# Mutating a helical minibinder against a STAS/SEC14 domain protein

The target is a STAS/SEC14 domain-containing protein from unclassified Acidobacteriota, and the sequence used here may be a single domain of it.

Target sequence: MPATYEIDKQRRLVITTGLGRITLANALEHQEKLRKDPDFDPSFSQIMDLTRITEFALEANDIRRLAQGTIFSRESRRAIIASSDLVYGFGRMFEILREIAGENGIRVFRDLDEALDWILPKSTSA

Starting minibinder, 75 residues: SLEKYIEQLKKAVEDAKKHLEEARKTGEKAIGTDKFRILYGQYIAYADHYEKVAKKDEEYKKLIEEFKKLIEELQ

Predicted complex (target, then binder):
Amino acid sequence: MPATYEIDKQRRLVITTGLGRITLANALEHQEKLRKDPDFDPSFSQIMDLTRITEFALEANDIRRLAQGTIFSRESRRAIIASSDLVYGFGRMFEILREIAGENGIRVFRDLDEALDWILPKSTSA
Amino acid sequence: SLEKYIEQLKKAVEDAKKHLEEARKTGEKAIGTDKFRILYGQYIAYADHYEKVAKKDEEYKKLIEEFKKLIEELQ
């Protein structure tokens, strides 16, 4: 309910949609469900669409805890789509914290099309 | 590059200064606002980056200490 996802194996892409109130508990639950999904591959990229949420209930220390680990490999590209300044700011926080851990495949965007262009390397050449 | 982070950190410190001015003029508490939550998150991220990657950079250190003081004043 708070987060749904589908795995597009053809595009090697996890599409996560956040809905309603996002908390640390349901963010961790999503990670666990995805980790256990037999169709999941750590090398897949991810869209995390948070444009439709009604509340972002995470605080800075929650983001820090989320940034301490990952189920994705270093090869994946993970885009966070944020319409609100709050979500965008925390997305930027997550991005920085993961870069400290040596991961530079996370970026935050305001627009889905920009995120797809970044995730799908050939998109700019049409 | 470290220069990119310094430029971003300068902007975050400027934003914190502006928010502190606004809070002082209105008398309203900063804690609990979206602006404060964003600034606090930025401070945490840049402080961690400083400790792990930028410790030898004097400009970065100065900006982090200034940011810390601003965050403390906003609380």

The site on the target combines a loop, Phe56 to Glu59, with helical surface from Ala60 to Arg64 and from Asp85 to Ile100. It offers nonpolar side chains, including Leu86, Phe90, Met93, Ile96, Leu97 and Ile100, alongside charged ones such as Glu59, Arg64, Arg92 and Glu99. The binder meets it mainly with its second helix, helped by its first.

All structures, and all gains, losses and ties in binding, are computed estimates rather than measurements. Each design mutates the current lead, the best design so far, and is compared with it.

## Aspartate 34 to methionine

In the starting design, Asp34 on the binder's second helix rests against the target's Leu86. Mutating it to methionine is expected to lower affinity sharply.

The model finds no reliable placement for this design. Methionine would seem a natural partner for leucine, so that contact does not explain the loss.

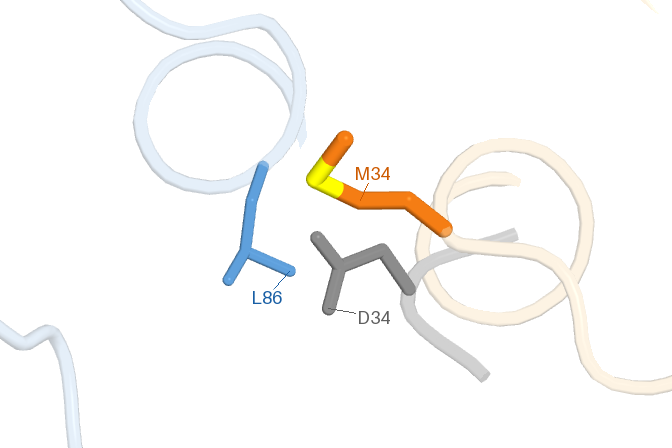
Aspartate 34 to methionine beside the target's Leu86, with the old side chain gray, the new one orange and the target residue blue. Here and below, any dashes link polar atoms that lie close in one sampled model; the text goes by what most predictions agree on, which may be fewer bonds.

## Tyrosine 46 to glutamate

Further along the second helix, the binder's Tyr46 lies against the target's Ile96. With glutamate here, the predicted change in binding is a large decrease.

How this design would dock is uncertain. Glutamate probably suffers because it offers a charge where the target's isoleucine had an aromatic ring for cover.

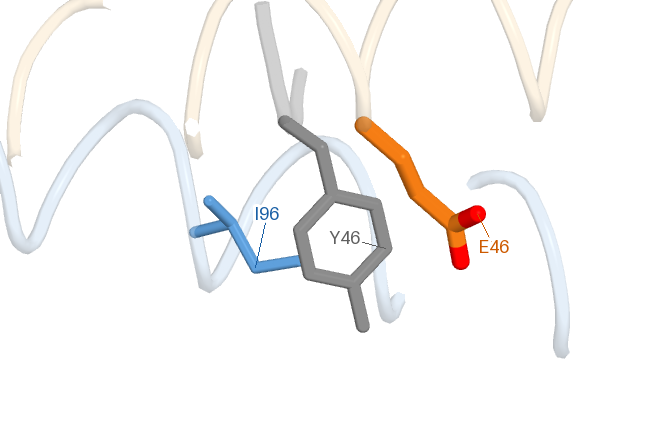
Tyrosine 46 to glutamate near the target's Ile96, overlaid on the earlier design's pose.

## Arginine 37 to histidine

The binder's Arg37, also on the second helix, hydrogen-bonds to the target's backbone at Phe56 and Leu58, forms a salt bridge with Glu59, and presses against Glu59, Leu86 and Phe90. Modelling places the histidine design below the current lead.

No dependable bound arrangement emerges. Histidine is shorter and usually uncharged, so it likely cannot both reach the loop and pair with Glu59.

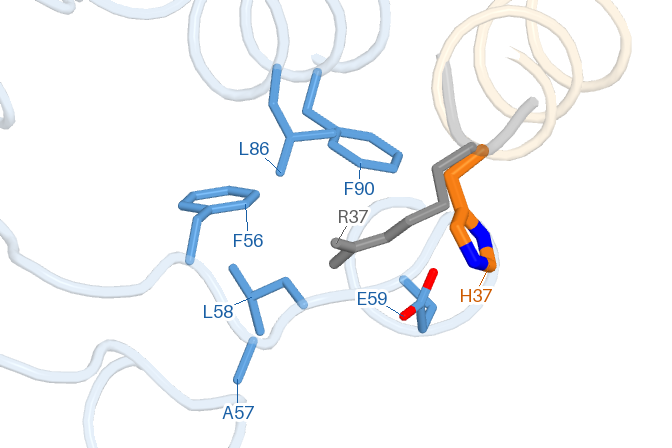
Arginine 37 to histidine on the earlier design's pose, with the target's Phe56 to Glu59, Leu86 and Phe90.

## Arginine 37 to proline

This design replaces the same loop-binding arginine with proline. Applied to the current lead, the mutation is predicted to disfavor binding strongly.

The binder's position is left unresolved. Proline cannot donate hydrogen bonds to the target's loop, and its ring may also distort the binder's helix.

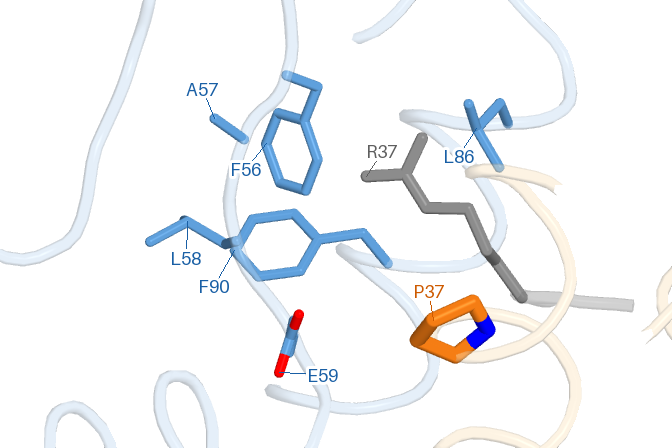
Arginine 37 to proline, with the target's Phe56 to Glu59, Leu86 and Phe90.

## Arginine 37 to tyrosine

Tyrosine puts an aromatic ring where the binder's Arg37 meets the target's loop, Leu86 and Phe90. In the calculation, this mutation hurts binding.

There is no trustworthy complex to inspect. A ring might suit the nonpolar neighbors, but a neutral hydroxyl is probably a poor substitute for arginine's charged, hydrogen-bonding tip.

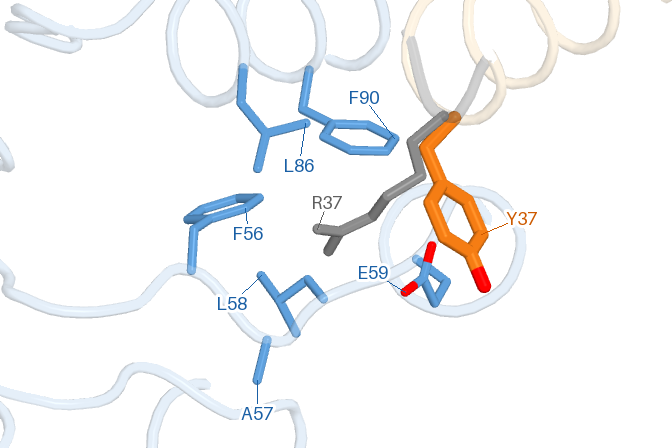
Arginine 37 to tyrosine on the earlier design's pose, with the target's Phe56 to Glu59, Leu86 and Phe90.

## Arginine 37 to glycine

Glycine removes the binder side chain that reaches the target's Phe56, Leu58 and Glu59. The mutation seems to diminish predicted affinity greatly.

Again the model cannot place the binder with confidence. Glycine has nothing to replace the arginine's contacts, and its flexibility may loosen the helix as well.

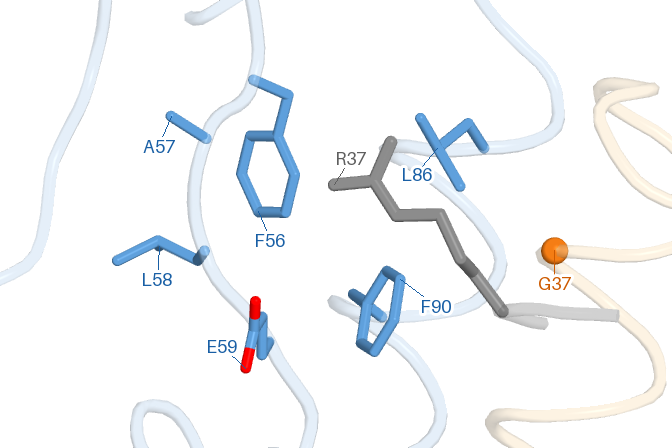
Arginine 37 to glycine, with the target's Phe56 to Glu59, Leu86 and Phe90.

## Glutamine 8 to glutamate

On the binder's first helix, Gln8 hydrogen-bonds to the target's Arg92. Mutating it to glutamate is expected to raise affinity, and this design becomes the current lead.

Glu8 forms a salt bridge with that arginine, while the binder's Ala45 loses contact with the target's Leu97. Glutamate has nearly the shape of glutamine, so the gain likely comes from adding a complementary charge to a side chain already within reach.

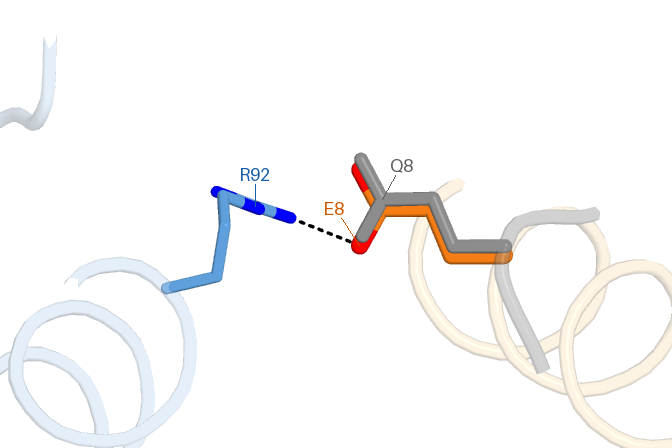
Glutamine 8 to glutamate beside the target's Arg92.

## Glutamate 8 to lysine

The binder's Glu8, now paired with the target's Arg92, is changed to lysine. The computed effect on binding is a steep decrease, so Glu8 stays.

The design has no well-defined docking position. Facing this arginine, a negative side chain ranks above a neutral one and a positive one ranks lowest, which suggests that charge governs the preference.

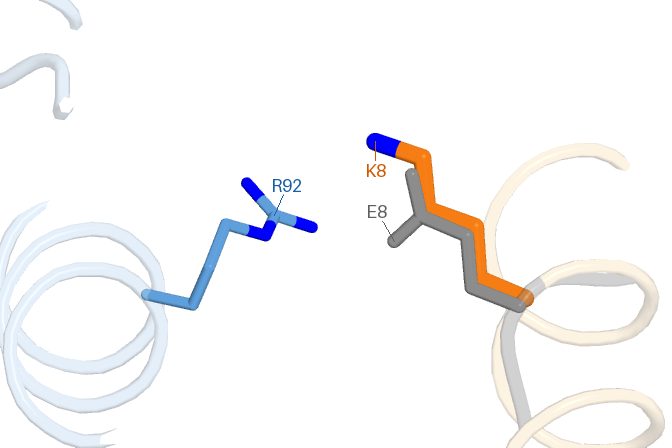
Glutamate 8 to lysine near the target's Arg92, overlaid on the earlier design's pose.

## Isoleucine 38 to tyrosine

Ile38, on the binder's second helix, nestles against the target's Asp85 and Leu86. The prediction puts tyrosine here below the current lead.

Tyr38 keeps Leu86 but trades Asp85 for Gly89. Elsewhere, the binder's Asp34 leaves the target's Leu86, and the binder's His49 gains the target's Ile96. These shifts suggest that the larger ring changes how the helix sits.

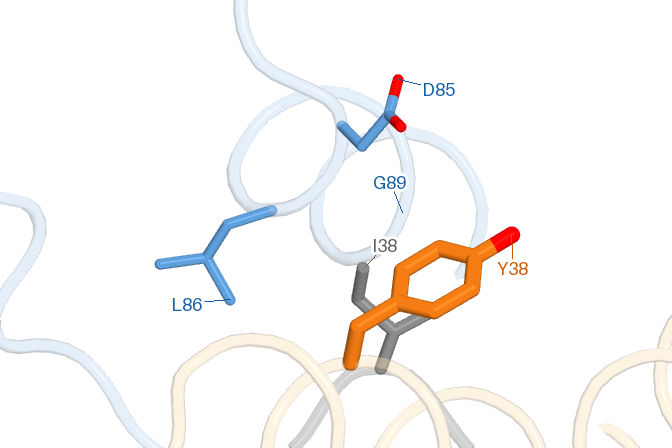
Isoleucine 38 to tyrosine, with the target's Asp85, Leu86 and Gly89.

## Isoleucine 64 to tyrosine

The binder's Ile64 lies on its third helix and makes no lasting contact with the target. Applied to the current lead, tyrosine is predicted to favor binding, and it is carried forward with Glu8.

Tyr64 has no consistent target partner either, so the contacts do not explain the gain. An effect on the packing of the binder's own helices is one possibility.

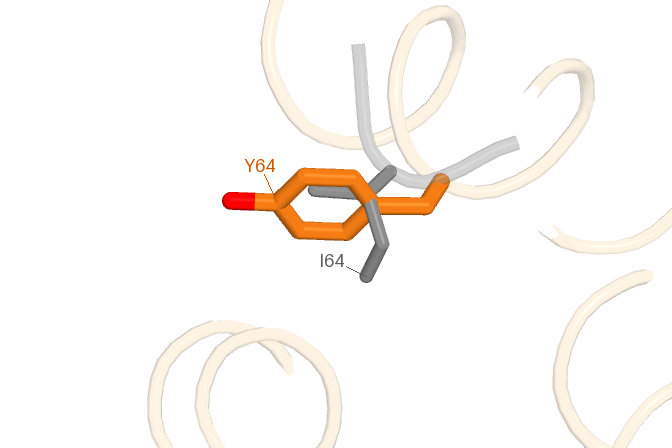
Isoleucine 64 to tyrosine, with no target residue near enough to draw.

## Isoleucine 38 to phenylalanine

Phenylalanine now replaces the binder's Ile38, the neighbor of the target's Asp85 and Leu86. When modelled, the mutation hurts binding badly.

Phe38 touches only the target's Gly89, and the binder's Arg37 no longer rests on the target's Phe90. Both aromatic replacements fall short, suggesting that this spot fits a compact, branched side chain better than a ring.

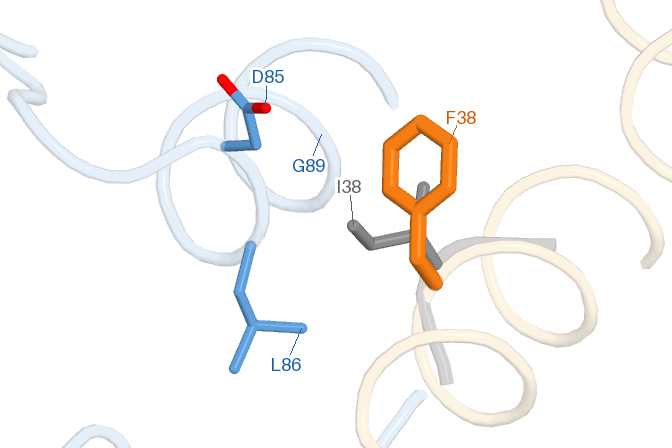
Isoleucine 38 to phenylalanine, with the target's Asp85, Leu86 and Gly89.

## Histidine 49 to valine

Late in the second helix, the binder's His49 leans on the target's Ile100. Valine seems to enhance predicted affinity, and it joins Glu8 and Tyr64 in the current lead.

Val49 keeps the contact with Ile100, which the binder's Tyr5 and Val53 now also touch as its Lys52 withdraws. Tyr5 stops packing against the target's Ile96 and Glu99, though it still hydrogen-bonds to the latter. The small valine probably lets a more hydrophobic cluster close around Ile100.

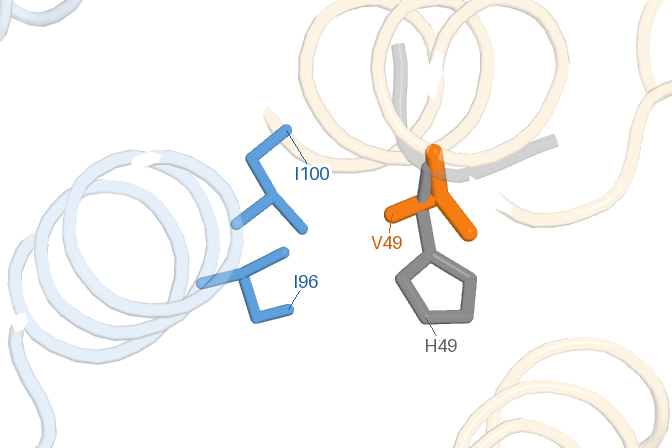
Histidine 49 to valine, with the target's Ile96 and Ile100.

## Tyrosine 46 to tryptophan

The binder's Tyr46 still covers the target's Ile96. Enlarging it to tryptophan is expected to lower affinity.

Trp46 touches the same isoleucine, so the contacts offer no clear explanation. The loss is milder than the earlier one with glutamate, consistent with a spot that prefers a ring but fits tyrosine's better.

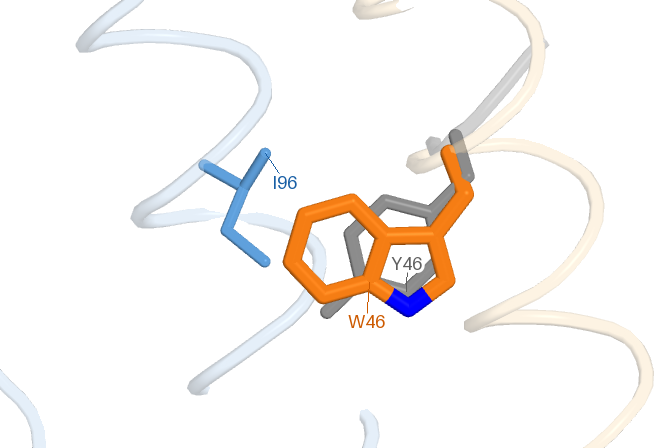
Tyrosine 46 to tryptophan beside the target's Ile96.

## Arginine 37 to proline in the current lead

The binder's Arg37 retains its bonds to the target's Phe56, Leu58 and Glu59 in the current lead. Substituting proline gives a large decrease in computed binding.

As before, no convincing complex results. The mutations carried forward apparently cannot offset the loss of these bonds and the likely strain on the helix.

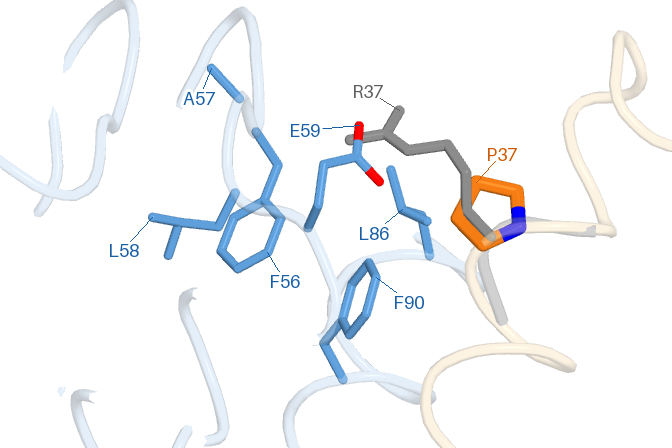
Arginine 37 to proline on the earlier design's pose, with the target's Phe56 to Glu59, Leu86 and Phe90.

## Arginine 37 to tyrosine in the current lead

Tyrosine is also retested in place of the binder's Arg37, between the target's loop, Leu86 and Phe90. Modelling places this design far below the current lead.

Its bound geometry remains uncertain. Every replacement tried here loses ground, probably because none combines arginine's reach, charge and hydrogen-bond donors.

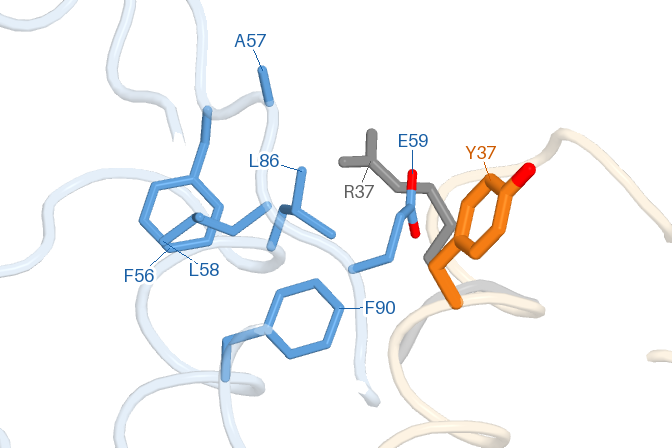
Arginine 37 to tyrosine on the earlier design's pose, with the target's Phe56 to Glu59, Leu86 and Phe90.

## Valine 49 to glutamate

The binder's Val49, which sits against the target's Ile100, becomes glutamate. In the current lead, this mutation is predicted to disfavor binding heavily.

The model settles on no reliable placement. Burying a carboxylate beside isoleucine would cost it water without supplying a partner, a likely reason it fares so differently from valine.

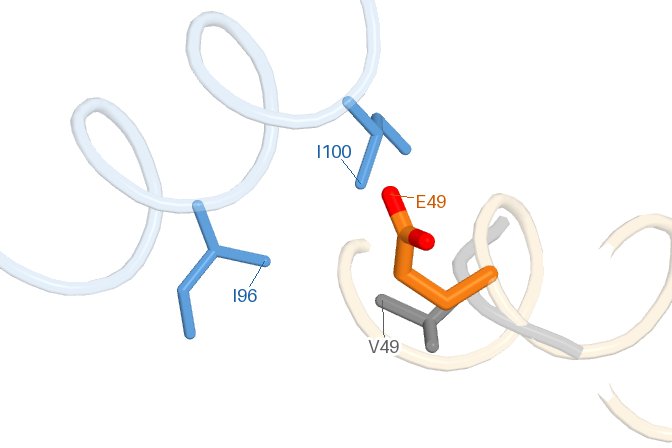
Valine 49 to glutamate on the earlier design's pose, with the target's Ile96 and Ile100.

## Aspartate 48 to serine

Asp48, on the binder's second helix, forms a salt bridge with the target's Arg64 and touches its Leu97. In the calculation, serine neither helps nor hurts binding appreciably, and the current lead keeps Asp48.

Ser48 loses the salt bridge and only grazes the target's Leu97 and Ile100. The bridge may therefore add little, as often happens when water competes for surface charges.

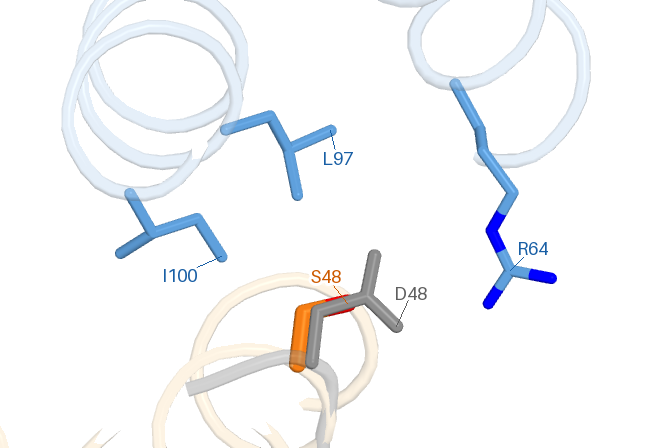
Aspartate 48 to serine, with the target's Arg64, Leu97 and Ile100.

## Alanine 45 to tyrosine

The binder's small Ala45, on the second helix, tucks against the target's Ile96. Tyrosine here seems to diminish predicted affinity.

Tyr45 reaches the target's Met93, Ile96 and Leu97, but the binder's Tyr40 and Tyr46 lose their respective target partners, Ala60 and Ile96. The ring probably wedges the surfaces apart, gaining contacts at its neighbors' expense.

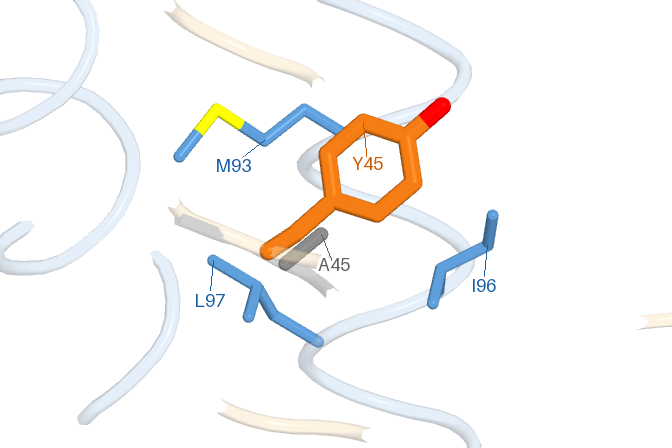
Alanine 45 to tyrosine, with the target's Met93, Ile96 and Leu97.

## Glutamine 8 to glutamate, histidine 49 to valine and isoleucine 64 to tyrosine together

The best design overall carries these three mutations. Its predicted binding is far better than that of the starting design, and its interface is modelled with confidence.

Final sequence: SLEKYIEELKKAVEDAKKHLEEARKTGEKAIGTDKFRILYGQYIAYADVYEKVAKKDEEYKKLYEEFKKLIEELQ

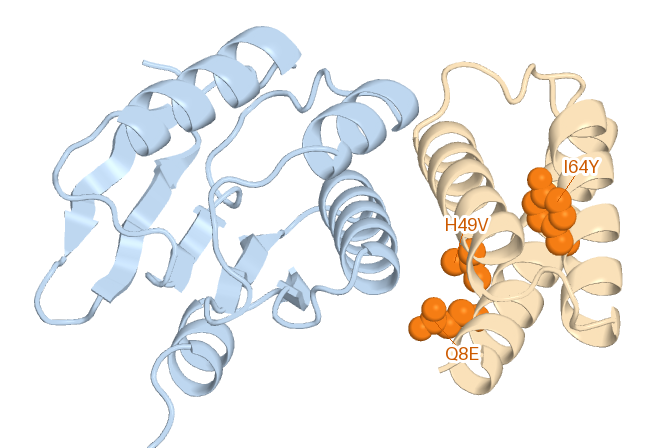
The whole final complex, with the target pale blue, the binder pale orange and the side chains that differ from the start as orange spheres.

## What this target wants from a binder

The predictions favor arginine at binder position 37, where it bonds to the target's loop backbone and Glu59, and glutamate at position 8, opposite the target's Arg92. The salt bridge from position 48 appears dispensable, since serine does about as well.

Along the target's nonpolar surface, they favor fit over bulk: isoleucine at binder position 38 against Leu86, alanine at 45 and tyrosine at 46 against Ile96, and valine at 49 against Ile100. They also prefer aspartate to methionine at 34 and tyrosine to isoleucine at 64, for reasons the contacts do not reveal.

The predictions argue against replacing the binder's Arg37, placing a positive charge at position 8, or putting glutamate at 46 or 49. They likewise disfavor aromatic rings at 38 and 45 and a larger ring at 46, even when the bigger side chain touches more of the target.